# Designing a minibinder against the pilus assembly protein PilP

The target was the pilus assembly protein PilP from Rhodobacterales.

Target sequence: MSKADKTTPPTAQTQSAATLTDKLPLNGVTLLGTVVAGQASRALIRMSNGRVQQVHLGDRLGDATIAAIEPGLIHMVRNGEAQRLAMP

Starting minibinder sequence: SSFIDEAFEILDEGAEIILENRDEISDKDLEELAEKARKRLSKKGSKKAVYIVGLILRGAFRAFKKASKKEVEKHKKNTKKLIKRIVEEMQ

In silico complex, binder last:
Amino acid sequence: MSKADKTTPPTAQTQSAATLTDKLPLNGVTLLGTVVAGQASRALIRMSNGRVQQVHLGDRLGDATIAAIEPGLIHMVRNGEAQRLAMP
Amino acid sequence: SSFIDEAFEILDEGAEIILENRDEISDKDLEELAEKARKRLSKKGSKKAVYIVGLILRGAFRAFKKASKKEVEKHKKNTKKLIKRIVEEMQ
Repeated sequence: MSKADKTTPPTAQTQSAATLTDKLPLNGVTLLGTVVAGQASRALIRMSNGRVQQVHLGDRLGDATIAAIEPGLIHMVRNGEAQRLAMP
Repeated sequence: SSFIDEAFEILDEGAEIILENRDEISDKDLEELAEKARKRLSKKGSKKAVYIVGLILRGAFRAFKKASKKEVEKHKKNTKKLIKRIVEEMQ
């Protein structure tokens, strides 16, 4: 079930450190790819500002911690909640 | 906590089973190990914690099948750190 976003909410983002992208429901953040390789598993993420960031298990992506990396999909925990980010 | 301790025990036991049965264990068997882990965890944790820690354990088990014994021991240590951090963040 998608986030309960029945109306178009304001999409304006606070223009501070890259960590603020985690306070939005993954708006403007794109999973570009994953490599599943046990301990060396990693994901390539395009941030809302266009920068590309590589993350490994246990790394932070803003306020979220990367908990699992699967083919085309990552799982994160942010503010006590599990979140998924899938390749488009 | 008892949830974290249970998760660690499951991880250690799973690693042992996989290493001892490497030639015989299938991907289906690994999925069954992961499912049993989630059922065991569900007795001690919230649905959210069970879900995410279950995914962590599933990933580790699949990696253990392909890893040397030395790599498994390193992976177990790192997985325990991750589990502890994730569970503490969910509290």

All structures, and the effect of every sequence change, were computed rather than measured.

## The far end of helix 4

Step 1 combined R85H and E89W in the binder's helix 4, and predicted affinity decreased sharply. R85 had made a hydrogen bond to the backbone of target G58, while E89 had formed a salt bridge with target R60 and a hydrogen bond to target T65. The variant could not be placed reliably on the target. Histidine has less reach than arginine and tryptophan is bulky, but their effects could not be separated.

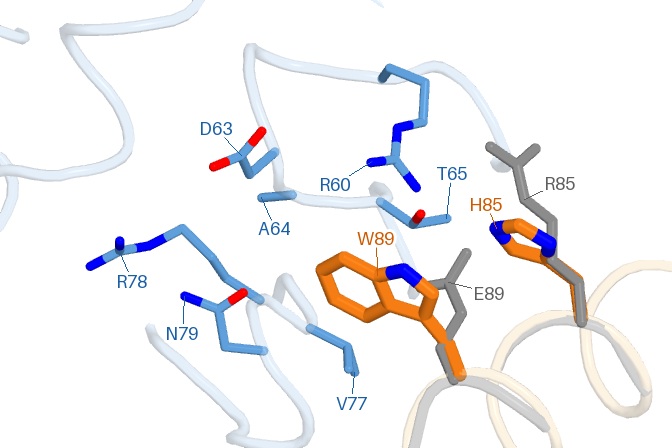
R85H and E89W, laid onto the earlier pose near target R60, T65 and V77, with old side chains gray, new ones orange and target residues blue. The close-ups each come from a single predicted structure, whose polar contacts are dashed; the text counts only contacts that most of the models share.

Step 2 tried R85K alone, which increased predicted affinity. Lysine kept the hydrogen bond to target G58 and also rested against target T65. Arginine had held its positive charge close to target R60, and although lysine is positive too, it avoided that close approach. Reduced repulsion may explain the gain. This variant became the best design so far.

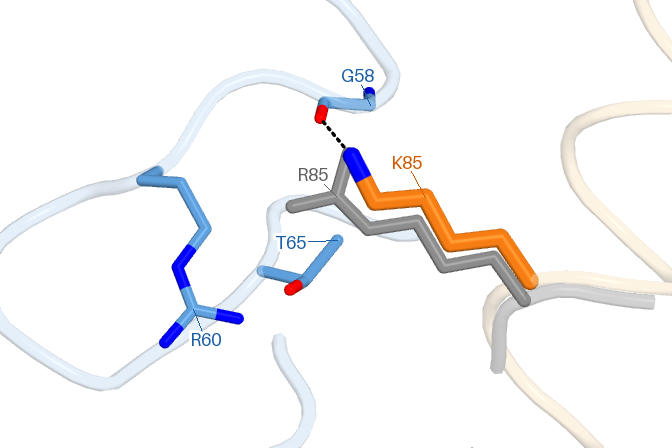
R85K beside target G58, R60 and T65.

With E89K in step 3, predicted affinity stayed about the same. The lysine lay against target T65, replacing a hydrogen bond there, and brought a like charge near target R60 in place of the salt bridge. That a charge reversal cost so little suggests the salt bridge contributed little. E89 was retained.

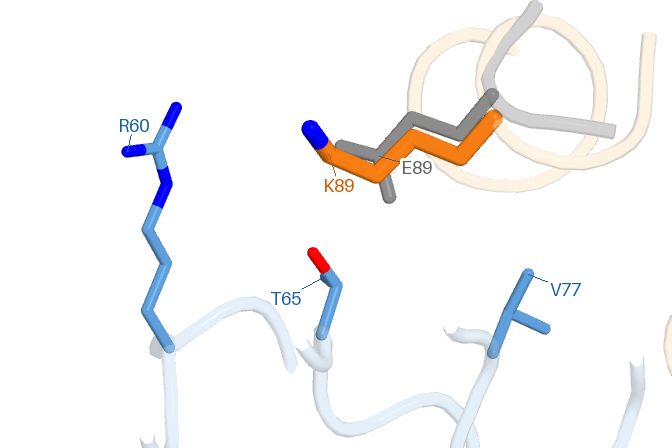
E89K with target R60, T65 and V77.

## Side chains facing the target's strands

Step 4 introduced I52T in helix 3 and brought a large decrease in predicted affinity. Isoleucine had sat against target A67, whereas the threonine variant had no dependable binding pose. Threonine is smaller and carries a hydroxyl group, so it probably covered this nonpolar spot poorly.

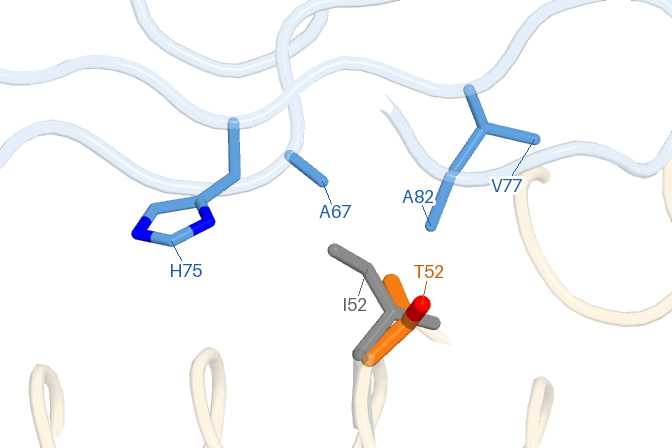
I52T near target A67, H75, V77 and A82.

L82M, in step 5, also decreased predicted affinity steeply. The binder's L82, on helix 4, had likewise touched target A67, and with methionine the placement of the binder became uncertain. Both side chains are hydrophobic, so the compact, branched shape of leucine may matter here.

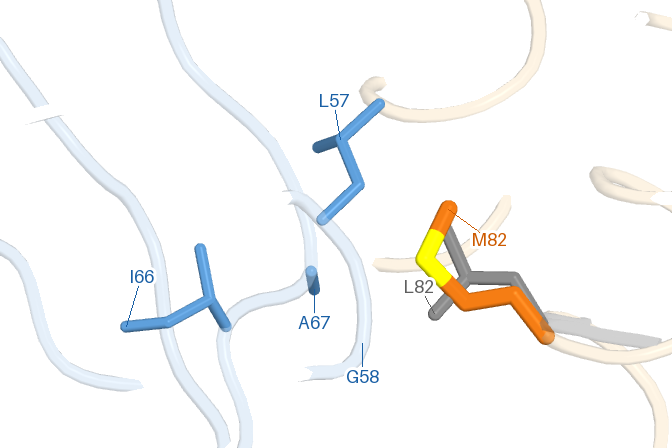
L82M, laid onto the earlier pose beside target L57, G58, I66 and A67.

Step 6 paired L55N in helix 3 with K74N in helix 4, and predicted affinity decreased greatly. L55 had leaned on the target's H75, and K74 on target Q39. N55 only grazed target A68, E70 and H75, and N74 hardly reached Q39. Binder Y51 picked up a contact with target H75, apparently without making up the loss. Neither substitution could be blamed individually, and none from steps 3 to 6 was kept.

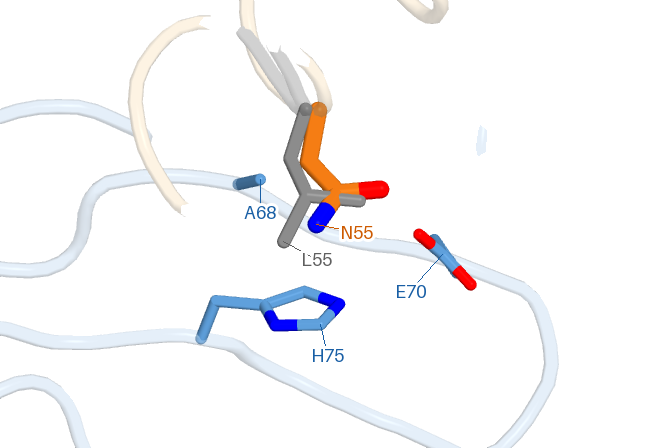
L55N facing target A68, E70 and H75.

## Along the face of helix 4

Step 7 changed the binder's own histidine with H75E, producing a large increase in predicted affinity. Like the histidine, the glutamate lay against the target loop at G38 and Q39, but it added a hydrogen bond to the Q39 backbone. A carboxylate is a good acceptor for a backbone NH, and this anchor probably accounted for the gain.

Other binder contacts shifted as well. N78 traded its hydrogen bond to target Q39 for simple packing, K74 left Q39, and I56 left target A67. The best design so far now carried R85K and H75E.

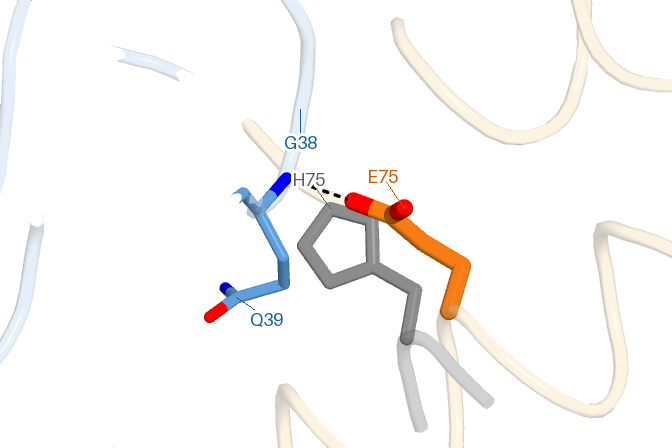
H75E at the target loop residues G38 and Q39.

In step 8, M90L near the binder's C terminus decreased predicted affinity markedly. Leucine touched target V77 just as methionine had, and binder K48 even gained a hydrogen bond to the backbone of target G80. The contacts did not explain the loss, and M90 stayed.

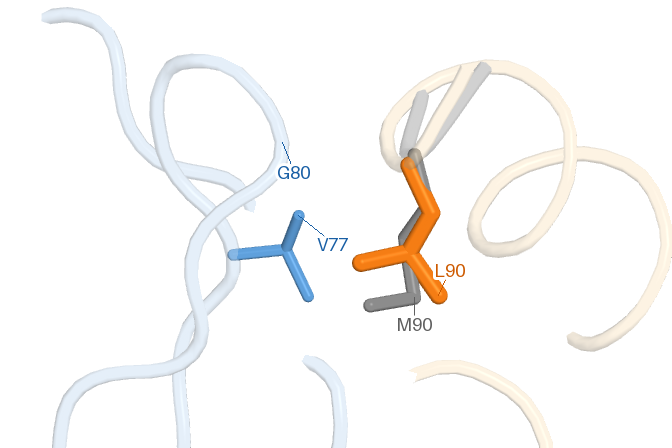
M90L next to target V77 and G80.

Step 9 tested L82Q, and again there was a large decrease in predicted affinity. In the best design so far, L82 rested against target L57, while the glutamine variant yielded no trustworthy pose. Glutamine, like methionine, is longer than leucine and lacks its branched hydrocarbon tip, which supported the idea that shape mattered. Its polarity may have added to the cost.

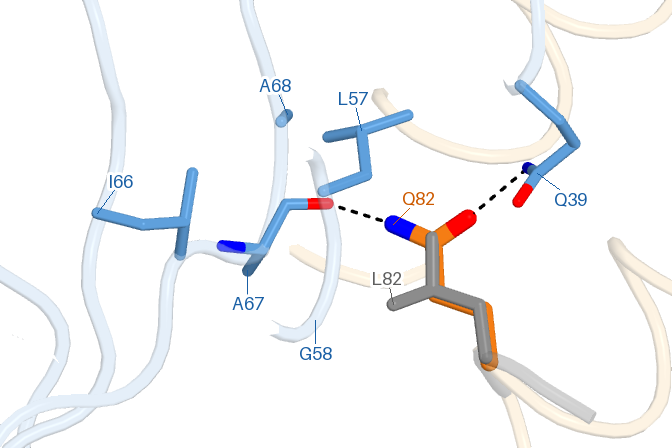
L82Q among target Q39, L57, I66 and A67.

## Helix 3 and the contact with target Q39

Step 10 joined K48N in helix 3 to N78L in helix 4, and predicted affinity increased. K48 had formed a salt bridge with target E81, and N48 made a hydrogen bond instead while staying in close contact. L78 lay against target Q39, as the asparagine had, and binder Y51 gained a contact with target A82.

Leucine favors a helix more than asparagine does and can cover the aliphatic part of a glutamine, which may have helped. Neither substitution was tested alone, however, so the credit belonged to the pair. Both entered the best design so far.

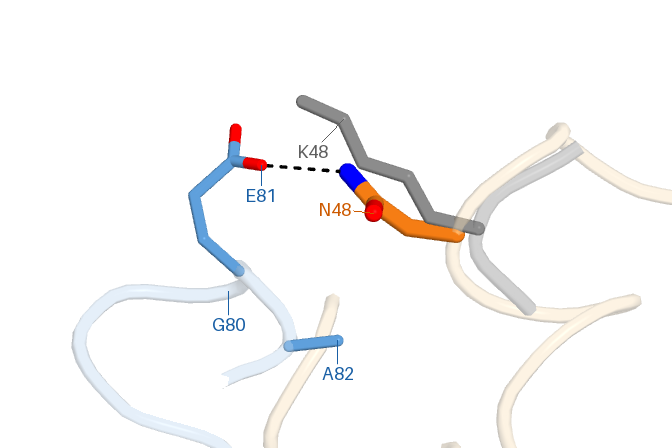
K48N beside target G80, E81 and A82.

I52L, in step 11, left predicted affinity essentially unchanged. Leucine kept the contact with target A67 and reached target V77 and A82 as well. Binder Y51 also met target H75, and binder E89 met target V77, yet the wider contact brought no benefit. Together with I52T, this suggested that position 52 needs a sizeable hydrophobic side chain, with some freedom of shape. Isoleucine was retained.

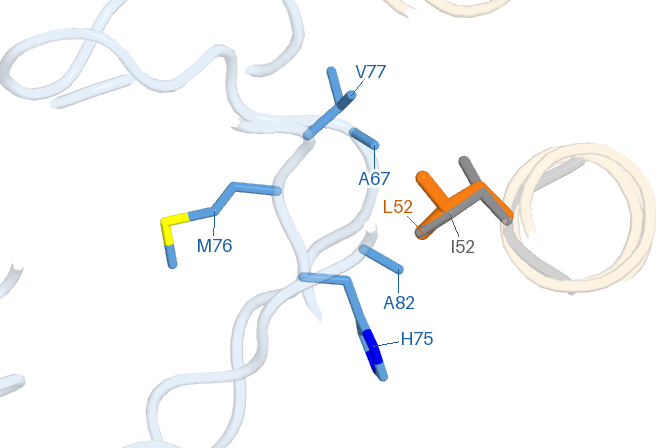
I52L near target A67, H75, V77 and A82, with the old binder laid onto the new pose.

## Positions 82 and 90, and the loop before helix 3

Step 12 repeated L82Q on the updated design, where predicted affinity decreased sharply once more. This time the glutamine could be placed: it kept leucine's contact with target L57 and formed hydrogen bonds to target Q39 and the A67 backbone. Elsewhere, binder N48 lost its hydrogen bond to target E81. The new bonds may not have repaid the loss of leucine's fit and the cost of stripping water from an amide.

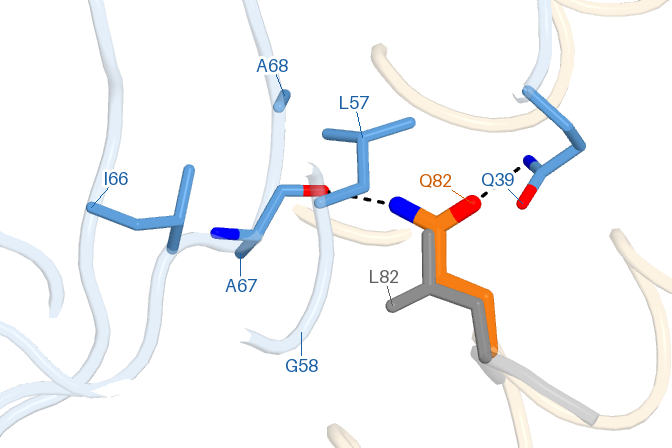
L82Q with target Q39, L57, A67 and A68.

Combining L82Q and M90L in step 13 gave another large decrease in predicted affinity. Q82 still touched target L57 and bonded to the A67 backbone, and L90 took over methionine's contact with target V77. Binder I52, however, lost touch with target A67. Since L82Q had been very costly alone, there was no need to blame M90L. Neither was kept.

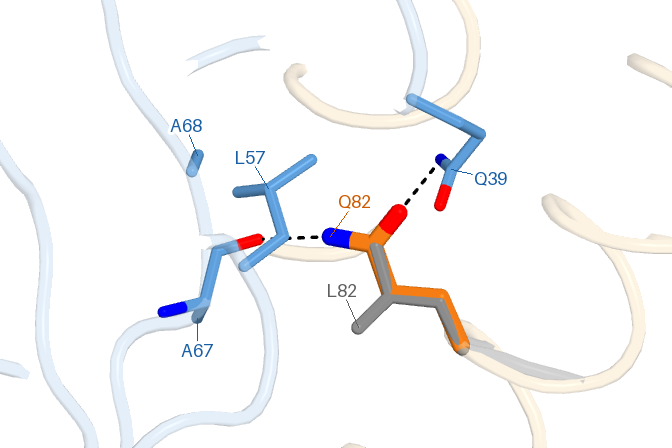
L82Q near target Q39, L57, A67 and A68, with the old binder laid onto the new pose.

Step 14 made S46N, with no real change in predicted affinity. Neither serine nor asparagine at this binder loop position contacted the target consistently. Exchanging small polar residues away from the interface often has little effect, and S46 remained.

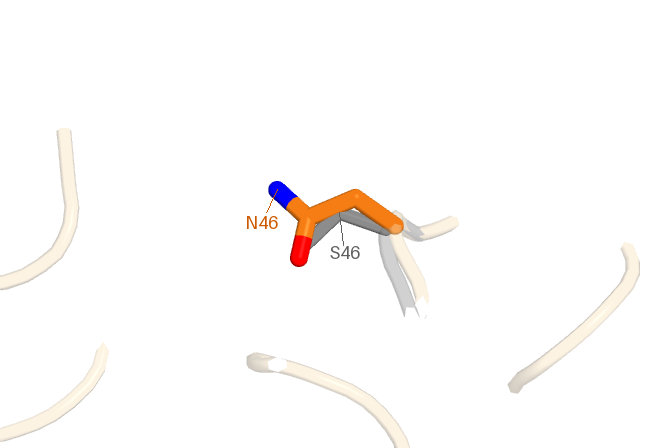
S46N, with the old binder laid onto the new pose and no target residue close enough to be drawn.

## Position 89 and other helical sites

Step 15 brought together E89A and M90L, and predicted affinity held roughly steady. E89 had lain against target T65 and hydrogen-bonded to it, whereas alanine touched target V77. Position 90 kept its own contact with V77. Leucine was therefore tolerated here, unlike in step 8. The neighboring alanine or the substitutions from step 10 might have been responsible, but the contacts did not settle it. The pair was not adopted.

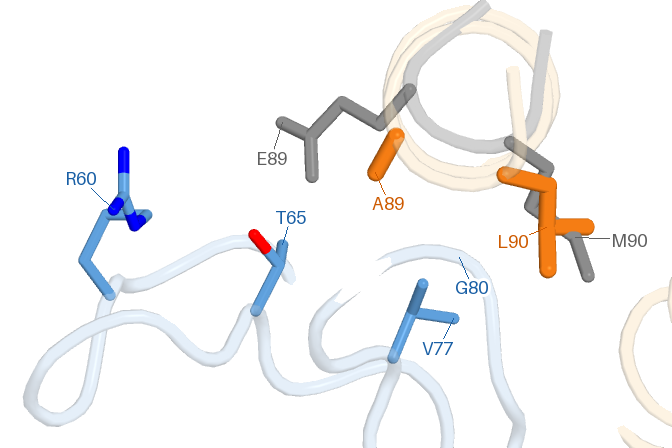
E89A and M90L near target R60, T65, V77 and G80.

For G59A with E89A in step 16, predicted affinity neither increased nor decreased appreciably. Binder position 59, in helix 3, made no lasting target contact as glycine or alanine. A89 gave up the hydrogen bond to target T65 and only brushed target T65, V77 and G80. Alanine usually stabilizes a helix relative to glycine, but no net benefit appeared, and the best design so far stood.

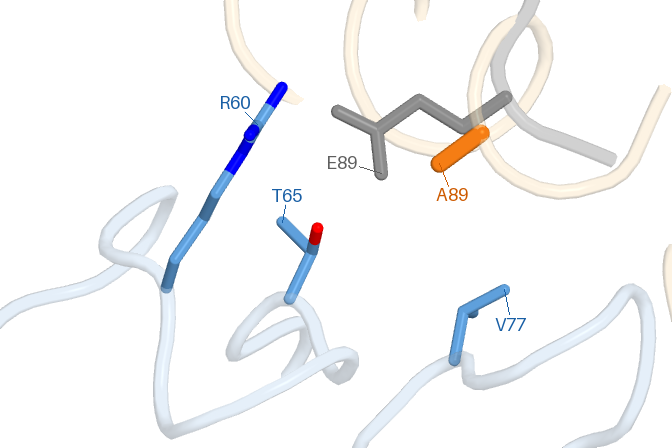
E89A opposite target R60, T65 and V77.

Step 17 isolated E89A, and predicted affinity was again about the same. Alanine made only glancing contact with target T65, V77 and G80, so the glutamate's hydrogen bond to T65 appeared dispensable. The result also implied that G59A had done little in step 16. E89 stayed.

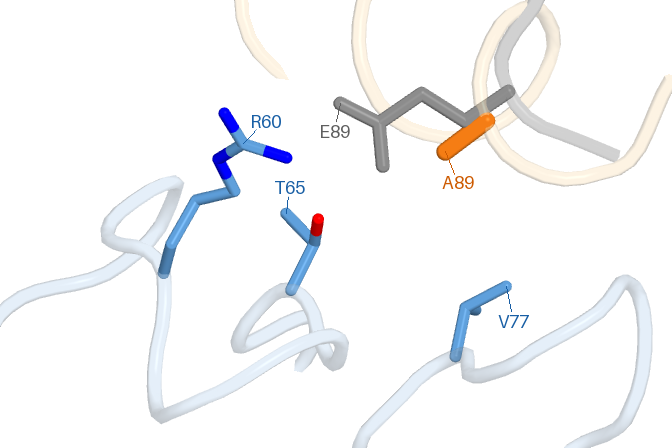
E89A with target R60, T65 and V77.

## What the target wants from a binder

The best design overall was the one from step 10, carrying K48N, H75E, N78L and R85K. Its predicted affinity was far higher than that of the starting design, and its interface was modelled with confidence.

Final sequence: SSFIDEAFEILDEGAEIILENRDEISDKDLEELAEKARKRLSKKGSKNAVYIVGLILRGAFRAFKKASKKEVEKEKKLTKKLIKKIVEEMQ

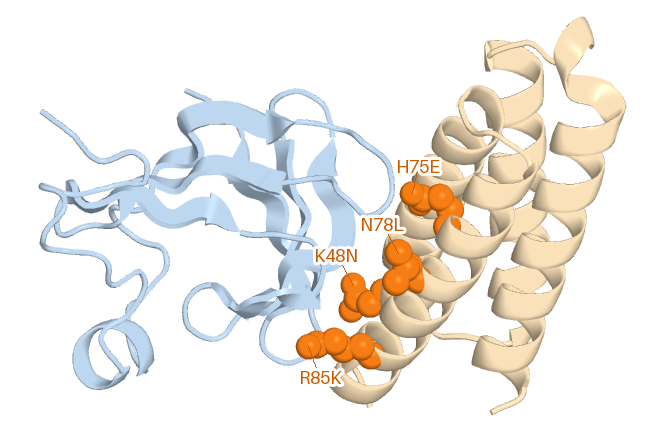
The final complex, with the target pale blue, the binder pale orange and the side chains that differ from the start as orange spheres.

The predictions favored a hydrophobic center formed by helices 3 and 4. Binder position 82 did best with leucine, against target L57, and position 52 with isoleucine or leucine, over target A67. L55 against target H75 and M90 against target V77 were worth keeping, although L55 was changed only in a pair and the cost of M90L depended on context. Binder I86, against target T65 and A67, belonged to this center but was never varied.

Around the center, the predictions favored polar side chains that reach the target's backbone: glutamate at binder position 75 for target Q39, and lysine at 85 for target G58. Binder N48 and L78, facing target E81 and Q39, were favored as a pair. Position 89 accepted glutamate, lysine or alanine.

The predictions argued against threonine at 52, methionine or glutamine at 82, and the pairs R85H with E89W and L55N with K74N. Above all, they did not reward trading a well-fitted hydrophobic side chain in the center for extra hydrogen bonds.